Designing a minibinder against TsaE

The target was the tRNA threonylcarbamoyladenosine biosynthesis protein TsaE from the Bacteroidota/Chlorobiota group, possibly one domain of it: MTSLRSHSAEETMRFGNTFALSLKRGDVVAFIGELGSGKTHFISGVCAGLGAHGHISSPTFTIINEYPADGFSVVHIDLYRIVSRADFAELGIGEYFNDRSICLIEWGERIIDYLPDEYVKVKLTYGAEDSERLITIDQVLRESKKASGVVA

The starting binder was a 91-residue helical protein: MSEELREELLELIRELAKKLNKEEFFDAVVEIFKELIKGMSDKKKREAILAMMEILSNFYEKQEKNKGPDDFDADDVDEFMERLAEVFRSQ

The site combined the target's N-terminal strand (T2 to R5), the following loop (H7), a helix (E11 to S22), the loop beyond it (K24, D27) and a neighboring strand (I137, Q139). All structures and outcomes here were computed by predicting each complex and evaluating its interface, and none was measured. Each design was compared with its parent, the best design up to that point. The starting binder could not be placed on the target with confidence.

E54K, in binder helix 3, ranked worse than the start. It reversed a charge, but neither version had a reliable pose, so no contact could explain the decline.

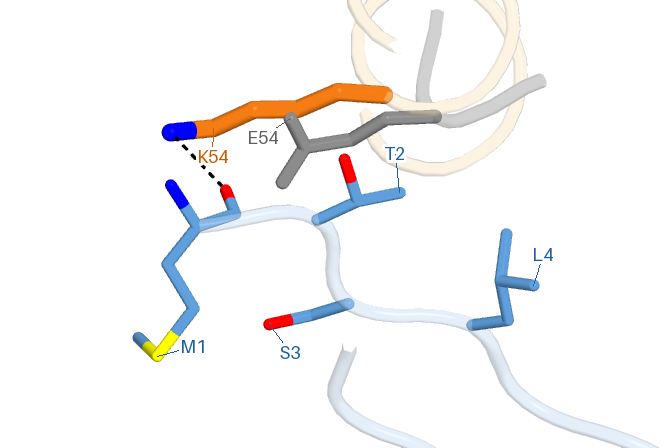
Binder substitution E54K near target M1 to L4, with the old side chain gray, the new one orange and target residues blue. These views use one predicted model apiece and draw its polar contacts as dashes; a bond that most other predictions lack is treated as absent in the text.

M81L was computed to be favorable and became the parent. The binder now had a credible pose, with L81 in helix 4 resting against target R14 and F15. Leucine is branched and less flexible than methionine, which may have suited the aromatic ring and the nonpolar stem of the arginine.

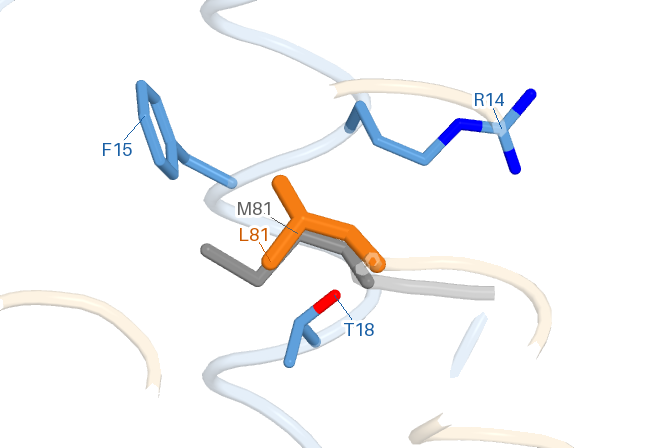
Binder M81L with target R14, F15 and T18.

E8A/K45R/E61D ranked about level with the parent and was not kept. Binder positions 8 and 45 had no consistent target contact before or after. In the loop following helix 3, the shorter D61 kept the salt bridge to target R5 but lost the hydrogen bond to H7. Elsewhere, binder R46 gained a salt bridge to target D27 while contacts with target T18, S22 and K24 were lost, so the changes may have canceled.

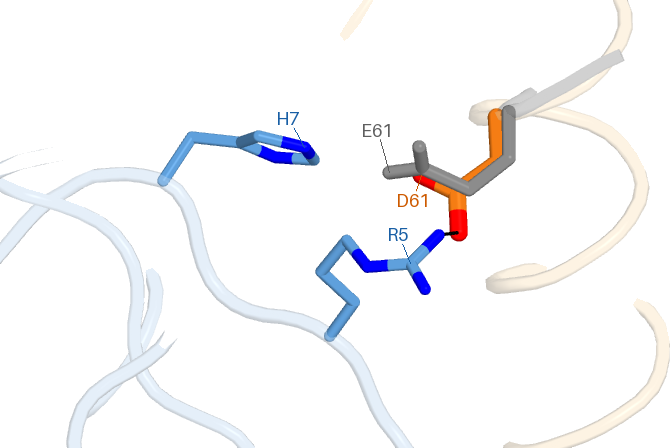
Binder E61D with target R5 and H7.

Y60N/E61F/A85R came out far behind in the prediction, with no dependable pose. Binder Y60 had touched target H7, E61 had paired with target R5, and A85 had just grazed target L21. Removing a ring, removing an acid and putting a long charged residue beside a leucine could each have contributed.

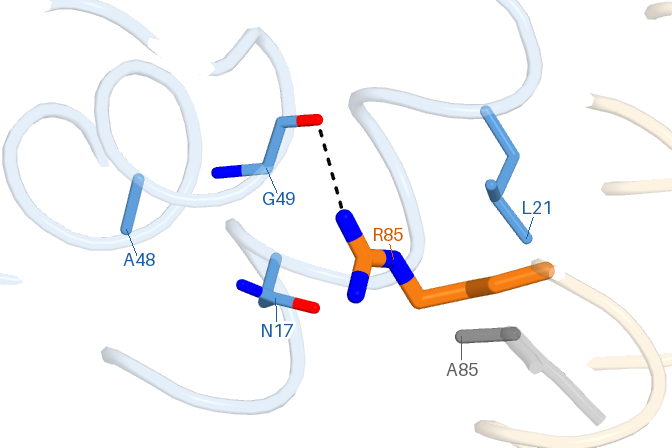
Binder A85R with target N17 and L21 among the residues drawn.

L50F ranked worse, and the binder could no longer be confidently placed. L50, in helix 3, had nestled against target F19, S22 and I137. Phenylalanine is also hydrophobic, so the likely problem was the size or shape of its rigid ring.

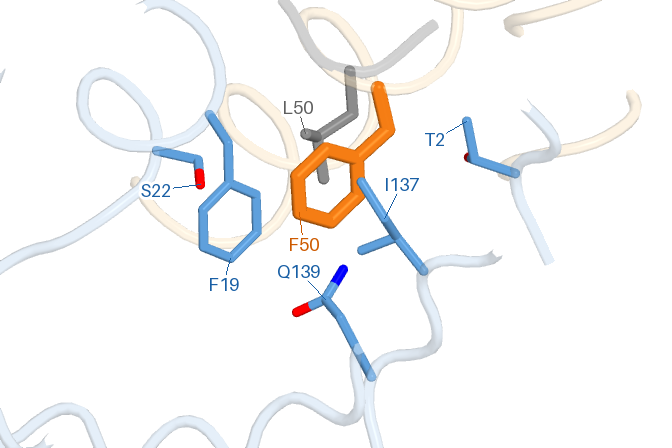
Binder L50F with target F19, S22 and I137.

R46A/L50A/M53S was computed to be strongly unfavorable, leaving the pose uncertain. Binder R46 had lain against target S22 and the similarly charged K24, while M53 had covered target L4, F15, T18 and F19. Shortening both along with L50 probably stripped away much of the surface that helix 3 buried.

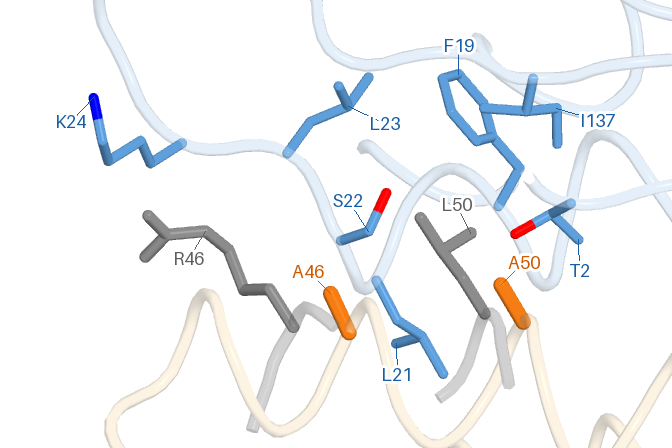
Binder L50A and R46A, overlaid on the parent's pose, with target F19, S22, K24 and I137.

L50A/Y60L/D78E also ranked far worse and lacked a reliable pose. Alanine offered less to the hydrophobic patch at target F19 and I137, and leucine replaced the ring beside target H7. Binder D78 had touched target R14 close to the acidic E11, and a longer acid could have increased that repulsion. These effects could not be separated.

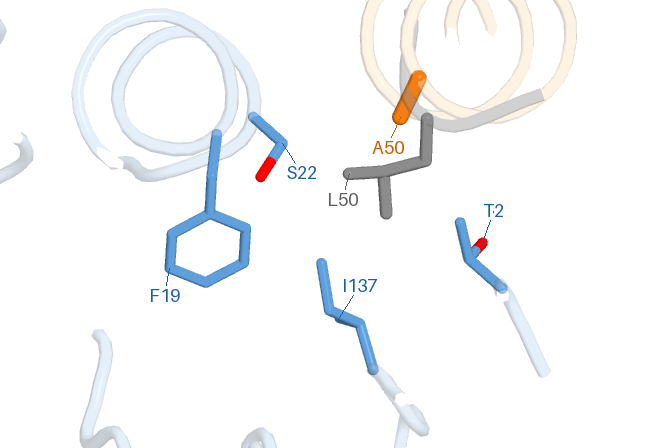
Binder L50A, overlaid on the parent's pose, with target T2, F19, S22 and I137.

With I49A/M53I/Y60F/D78Y, the binder fell far behind in the prediction and lost its defined placement. Binder I49 had met target T18, L21 and S22, a span that alanine would struggle to cover. The design also put a β-branched residue against the target's phenylalanines, removed the hydroxyl from Y60 and swapped the acid beside target R14 for a bulky ring.

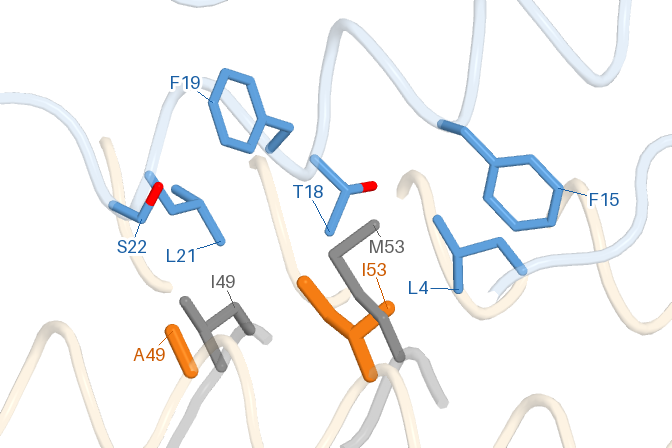
Binder M53I and I49A with target L4, F15, T18, F19, L21 and S22.

L50Y/D73S/L81K was computed to be highly unfavorable, and no trustworthy pose emerged. Binder D73, in a loop, had made no lasting target contact, making the other substitutions likelier causes. Tyrosine brought a ring back to position 50, and lysine put a positive charge where L81 had met target R14 and F15.

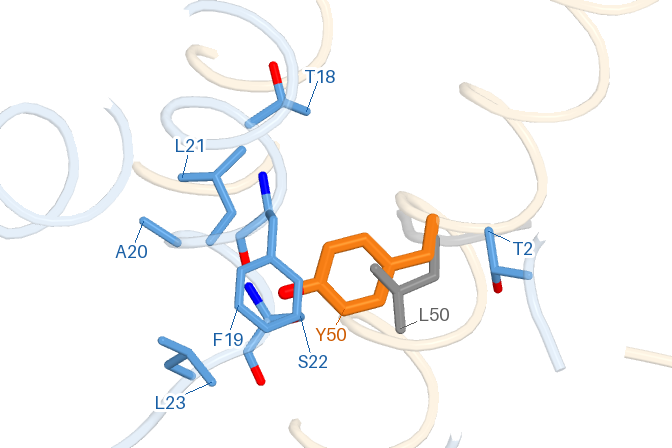
Binder L50Y, overlaid on the parent's pose, with target T2 and T18 to L23.

I49V left the ranking essentially unchanged and was not carried forward. The smaller valine still touched target L21 but no longer reached T18 or S22, while binder R46 gained a hydrogen bond to the backbone of target L23. The position seemed to tolerate a modest trim.

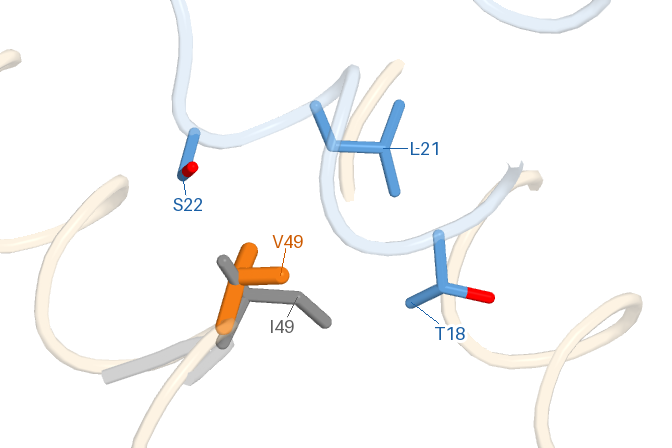
Binder I49V with target T18, L21 and S22.

E54I/E61Q/A85S/F88S ranked much worse, without a convincing pose. Binder E54 had lain along target T2 and S3, hydrogen bonding to the S3 backbone, which an isoleucine side chain cannot do. Glutamine removed the charge that paired with target R5, and the serines made the binder surface facing target L21 more polar. Any of these might have mattered.

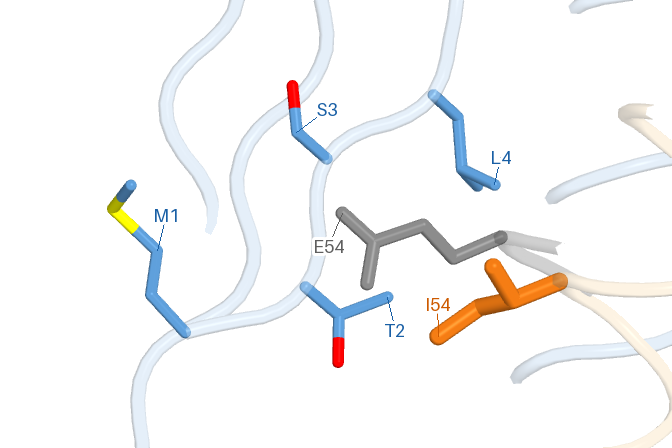
Binder E54I with target M1 to L4.

L50I/M53Q/E54K came out well behind the parent in the prediction, with its placement unresolved. Isoleucine altered the shape presented to target F19 and I137, glutamine brought a polar amide to the hydrophobic surface around target F15, and lysine replaced the acid beside target S3. Only E54K had been tried alone, unfavorably, and on the starting binder.

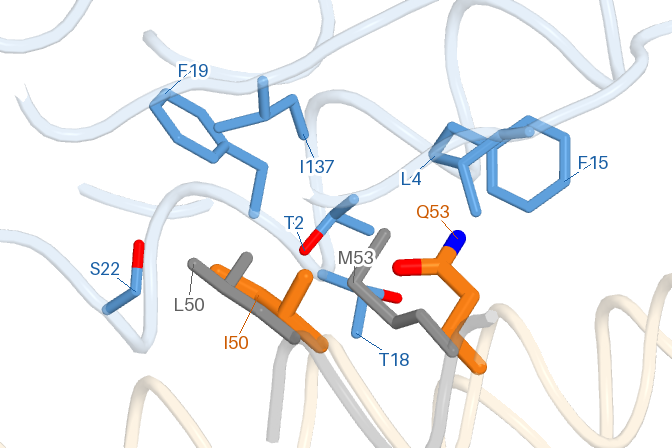
Binder M53Q and L50I, overlaid on the parent's pose, with target L4, F15, F19 and I137.

For L50I/S57V/F88Y, the computed effect was strongly unfavorable and the pose was again uncertain. Binder S57 had touched target L4 and hydrogen bonded to the backbone of target R5, and valine has no hydroxyl to offer there. F88Y added a polar group near target L21. The share due to the reshaped side chain at 50 remained unknown.

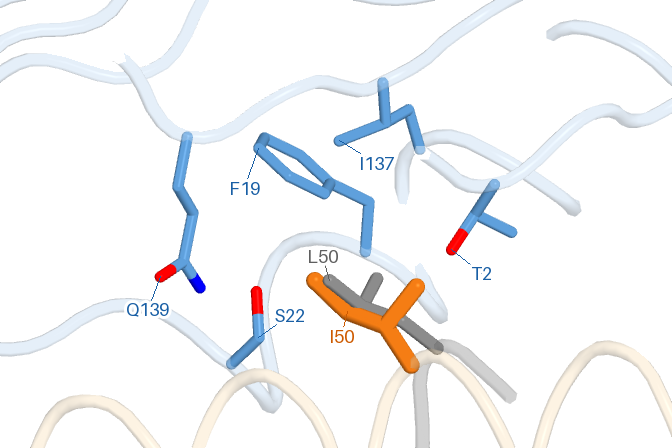
Binder L50I with target F19, S22 and I137.

M53L ranked worse, and the prediction lost confidence in the pose. Methionine had spread across target L4, F15, T18 and F19. Leucine kept the hydrophobic character, but may have fitted less readily in this parent's surroundings.

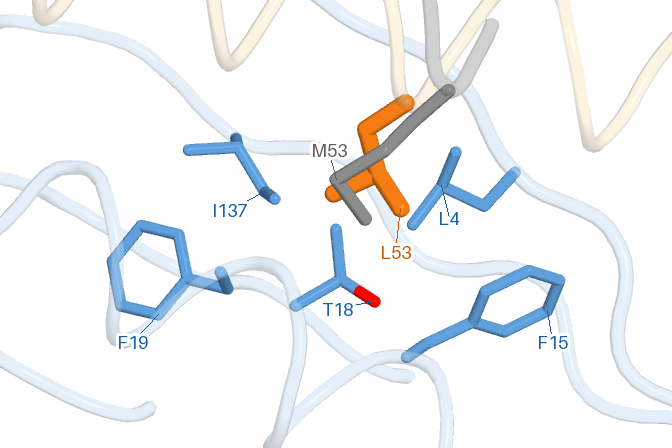
Binder M53L with target L4, F15, T18, F19 and I137.

L10K/K45R/M53L/L56A came out far ahead in the prediction and became the parent. L53 now touched the same target residues that methionine had, so leucine itself could fit there. Binder positions 10, 45 and 56 had no persistent target contact before or after. Elsewhere, binder R6 gained a hydrogen bond to target T2, R46 a salt bridge to target D27, and S57 a contact with target F15, while binder R46, L50 and Y60 parted from target K24, S22 and H7, respectively. The accompanying substitutions may have changed how the binder's helices settled, but none could be credited individually.

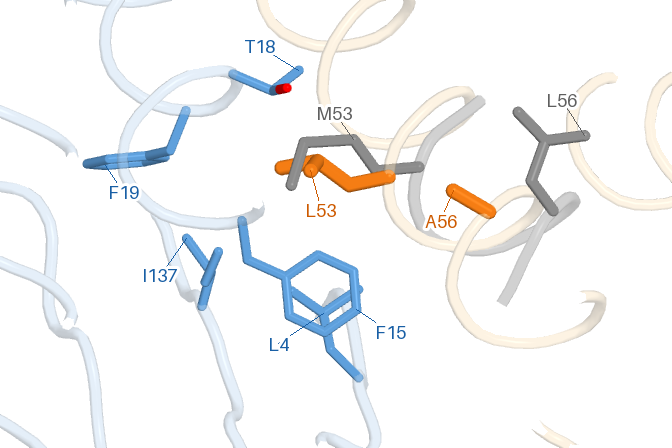
Binder M53L and L56A with target L4, F15, T18, F19 and I137.

N21D/K44E/M52L was computed to be favorable and was carried forward. Binder positions 21 and 44 stayed off the interface, and position 52 lost its contact with target T18. Binder E47 gained a hydrogen bond to target Q139 and A85 settled against target L21, but L50 left target F19 and E54 lost its bond to the target S3 backbone. This mixed exchange did not clearly explain the gain.

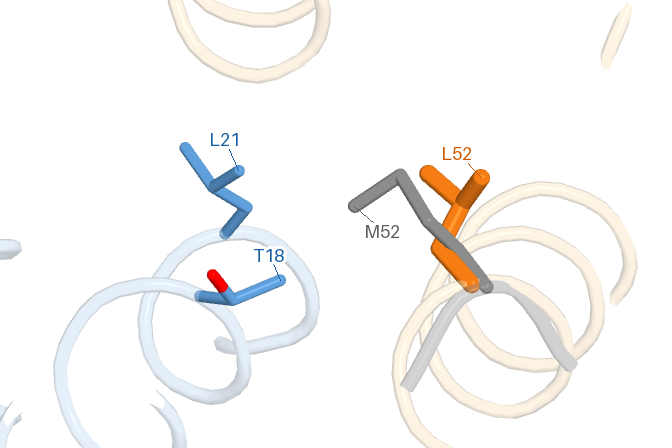
Binder M52L with target T18 and L21.

E61D, on its own, came out about even in the prediction, so the parent stayed. Aspartate no longer lay against target R5 and H7, but it kept the R5 salt bridge and added a hydrogen bond to H7. The charge appeared to matter more than the length of the side chain.

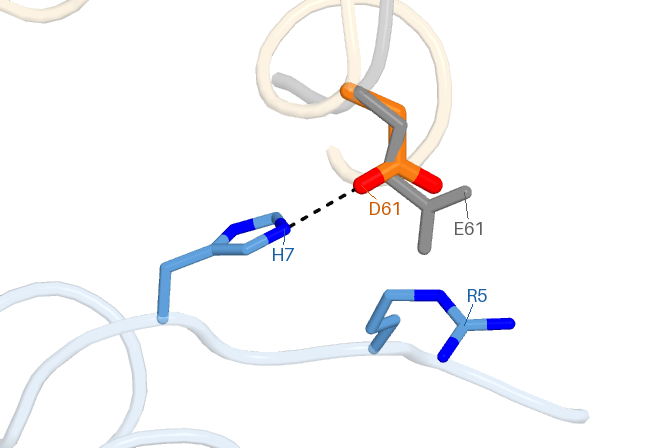
Binder E61D with target R5 and H7.

A48L/I49V/E61D ranked better and was kept. Binder V49 retained the contacts with target T18, L21 and S22, and D61 retained the salt bridge to target R5 while losing contact with H7. L48 did not consistently touch the target, but binder L50 regained target F19 and L52 reached target T18. Since I49V and E61D had each been neutral alone, A48L may have helped indirectly, although it was never tested by itself.

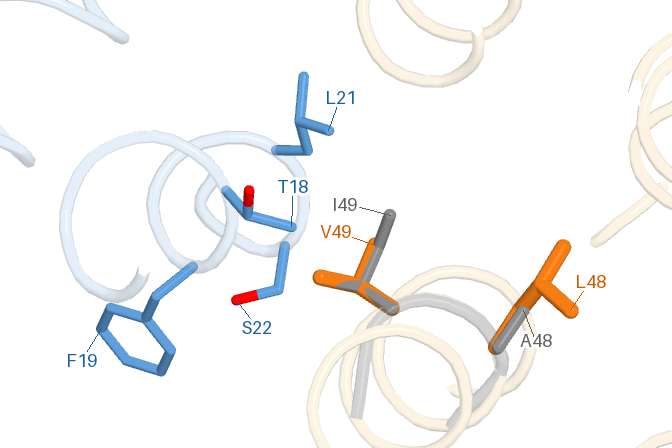
Binder I49V and A48L with target T18, F19, L21 and S22.

That design was the best overall. It had a confident predicted interface and ranked far better than the start, carrying L10K/N21D/K44E/K45R/A48L/I49V/M52L/M53L/L56A/E61D/M81L.

Its sequence was: MSEELREELKELIRELAKKLDKEEFFDAVVEIFKELIKGMSDKERRELVLALLEIASNFYDKQEKNKGPDDFDADDVDEFLERLAEVFRSQ

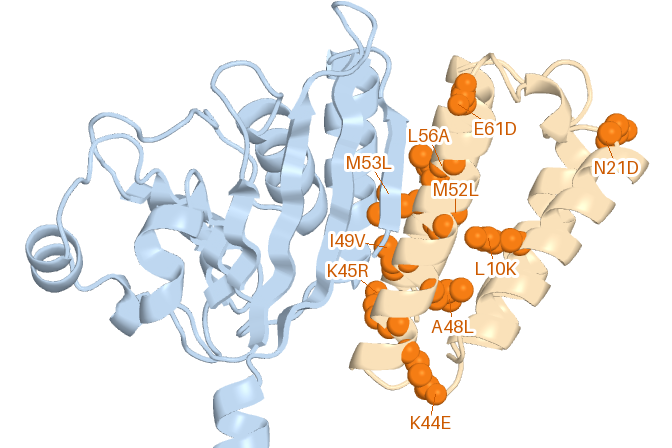
The final complex, with the target pale blue, the binder pale orange and side chains that differ from the start as orange spheres.

For this target, the predictions favored an aliphatic face on binder helix 3. Valine or isoleucine at 49 covered target T18, L21 and S22, and leucine at 50 met target F19 and I137. Position 53 spanned target L4, F15, T18 and F19, with methionine or leucine preferred depending on the surrounding sequence. Nearby, small polar S57 bonded to the target R5 backbone, and aromatic Y60 lay against target E11 and F15. Helix 4 supplied L81 against target R14, and A85 and F88 against target L21.

Around this core, the favored designs had complementary polar groups: an acid at binder 61 for target R5, D78 and E82 for target R14, R46 for target D27, and E47 for target Q139. Binder R45 and R46 also hydrogen bonded to the target backbone at L21 and S22.

The predictions argued against an aromatic ring at binder 50 and, on the starting binder, lysine at 54. They also disfavored designs with alanine at 49 or 50, isoleucine at 50, polar residues at 53, 81 or 88, valine at 57, or no acid at 61, though these substitutions were only seen in combinations.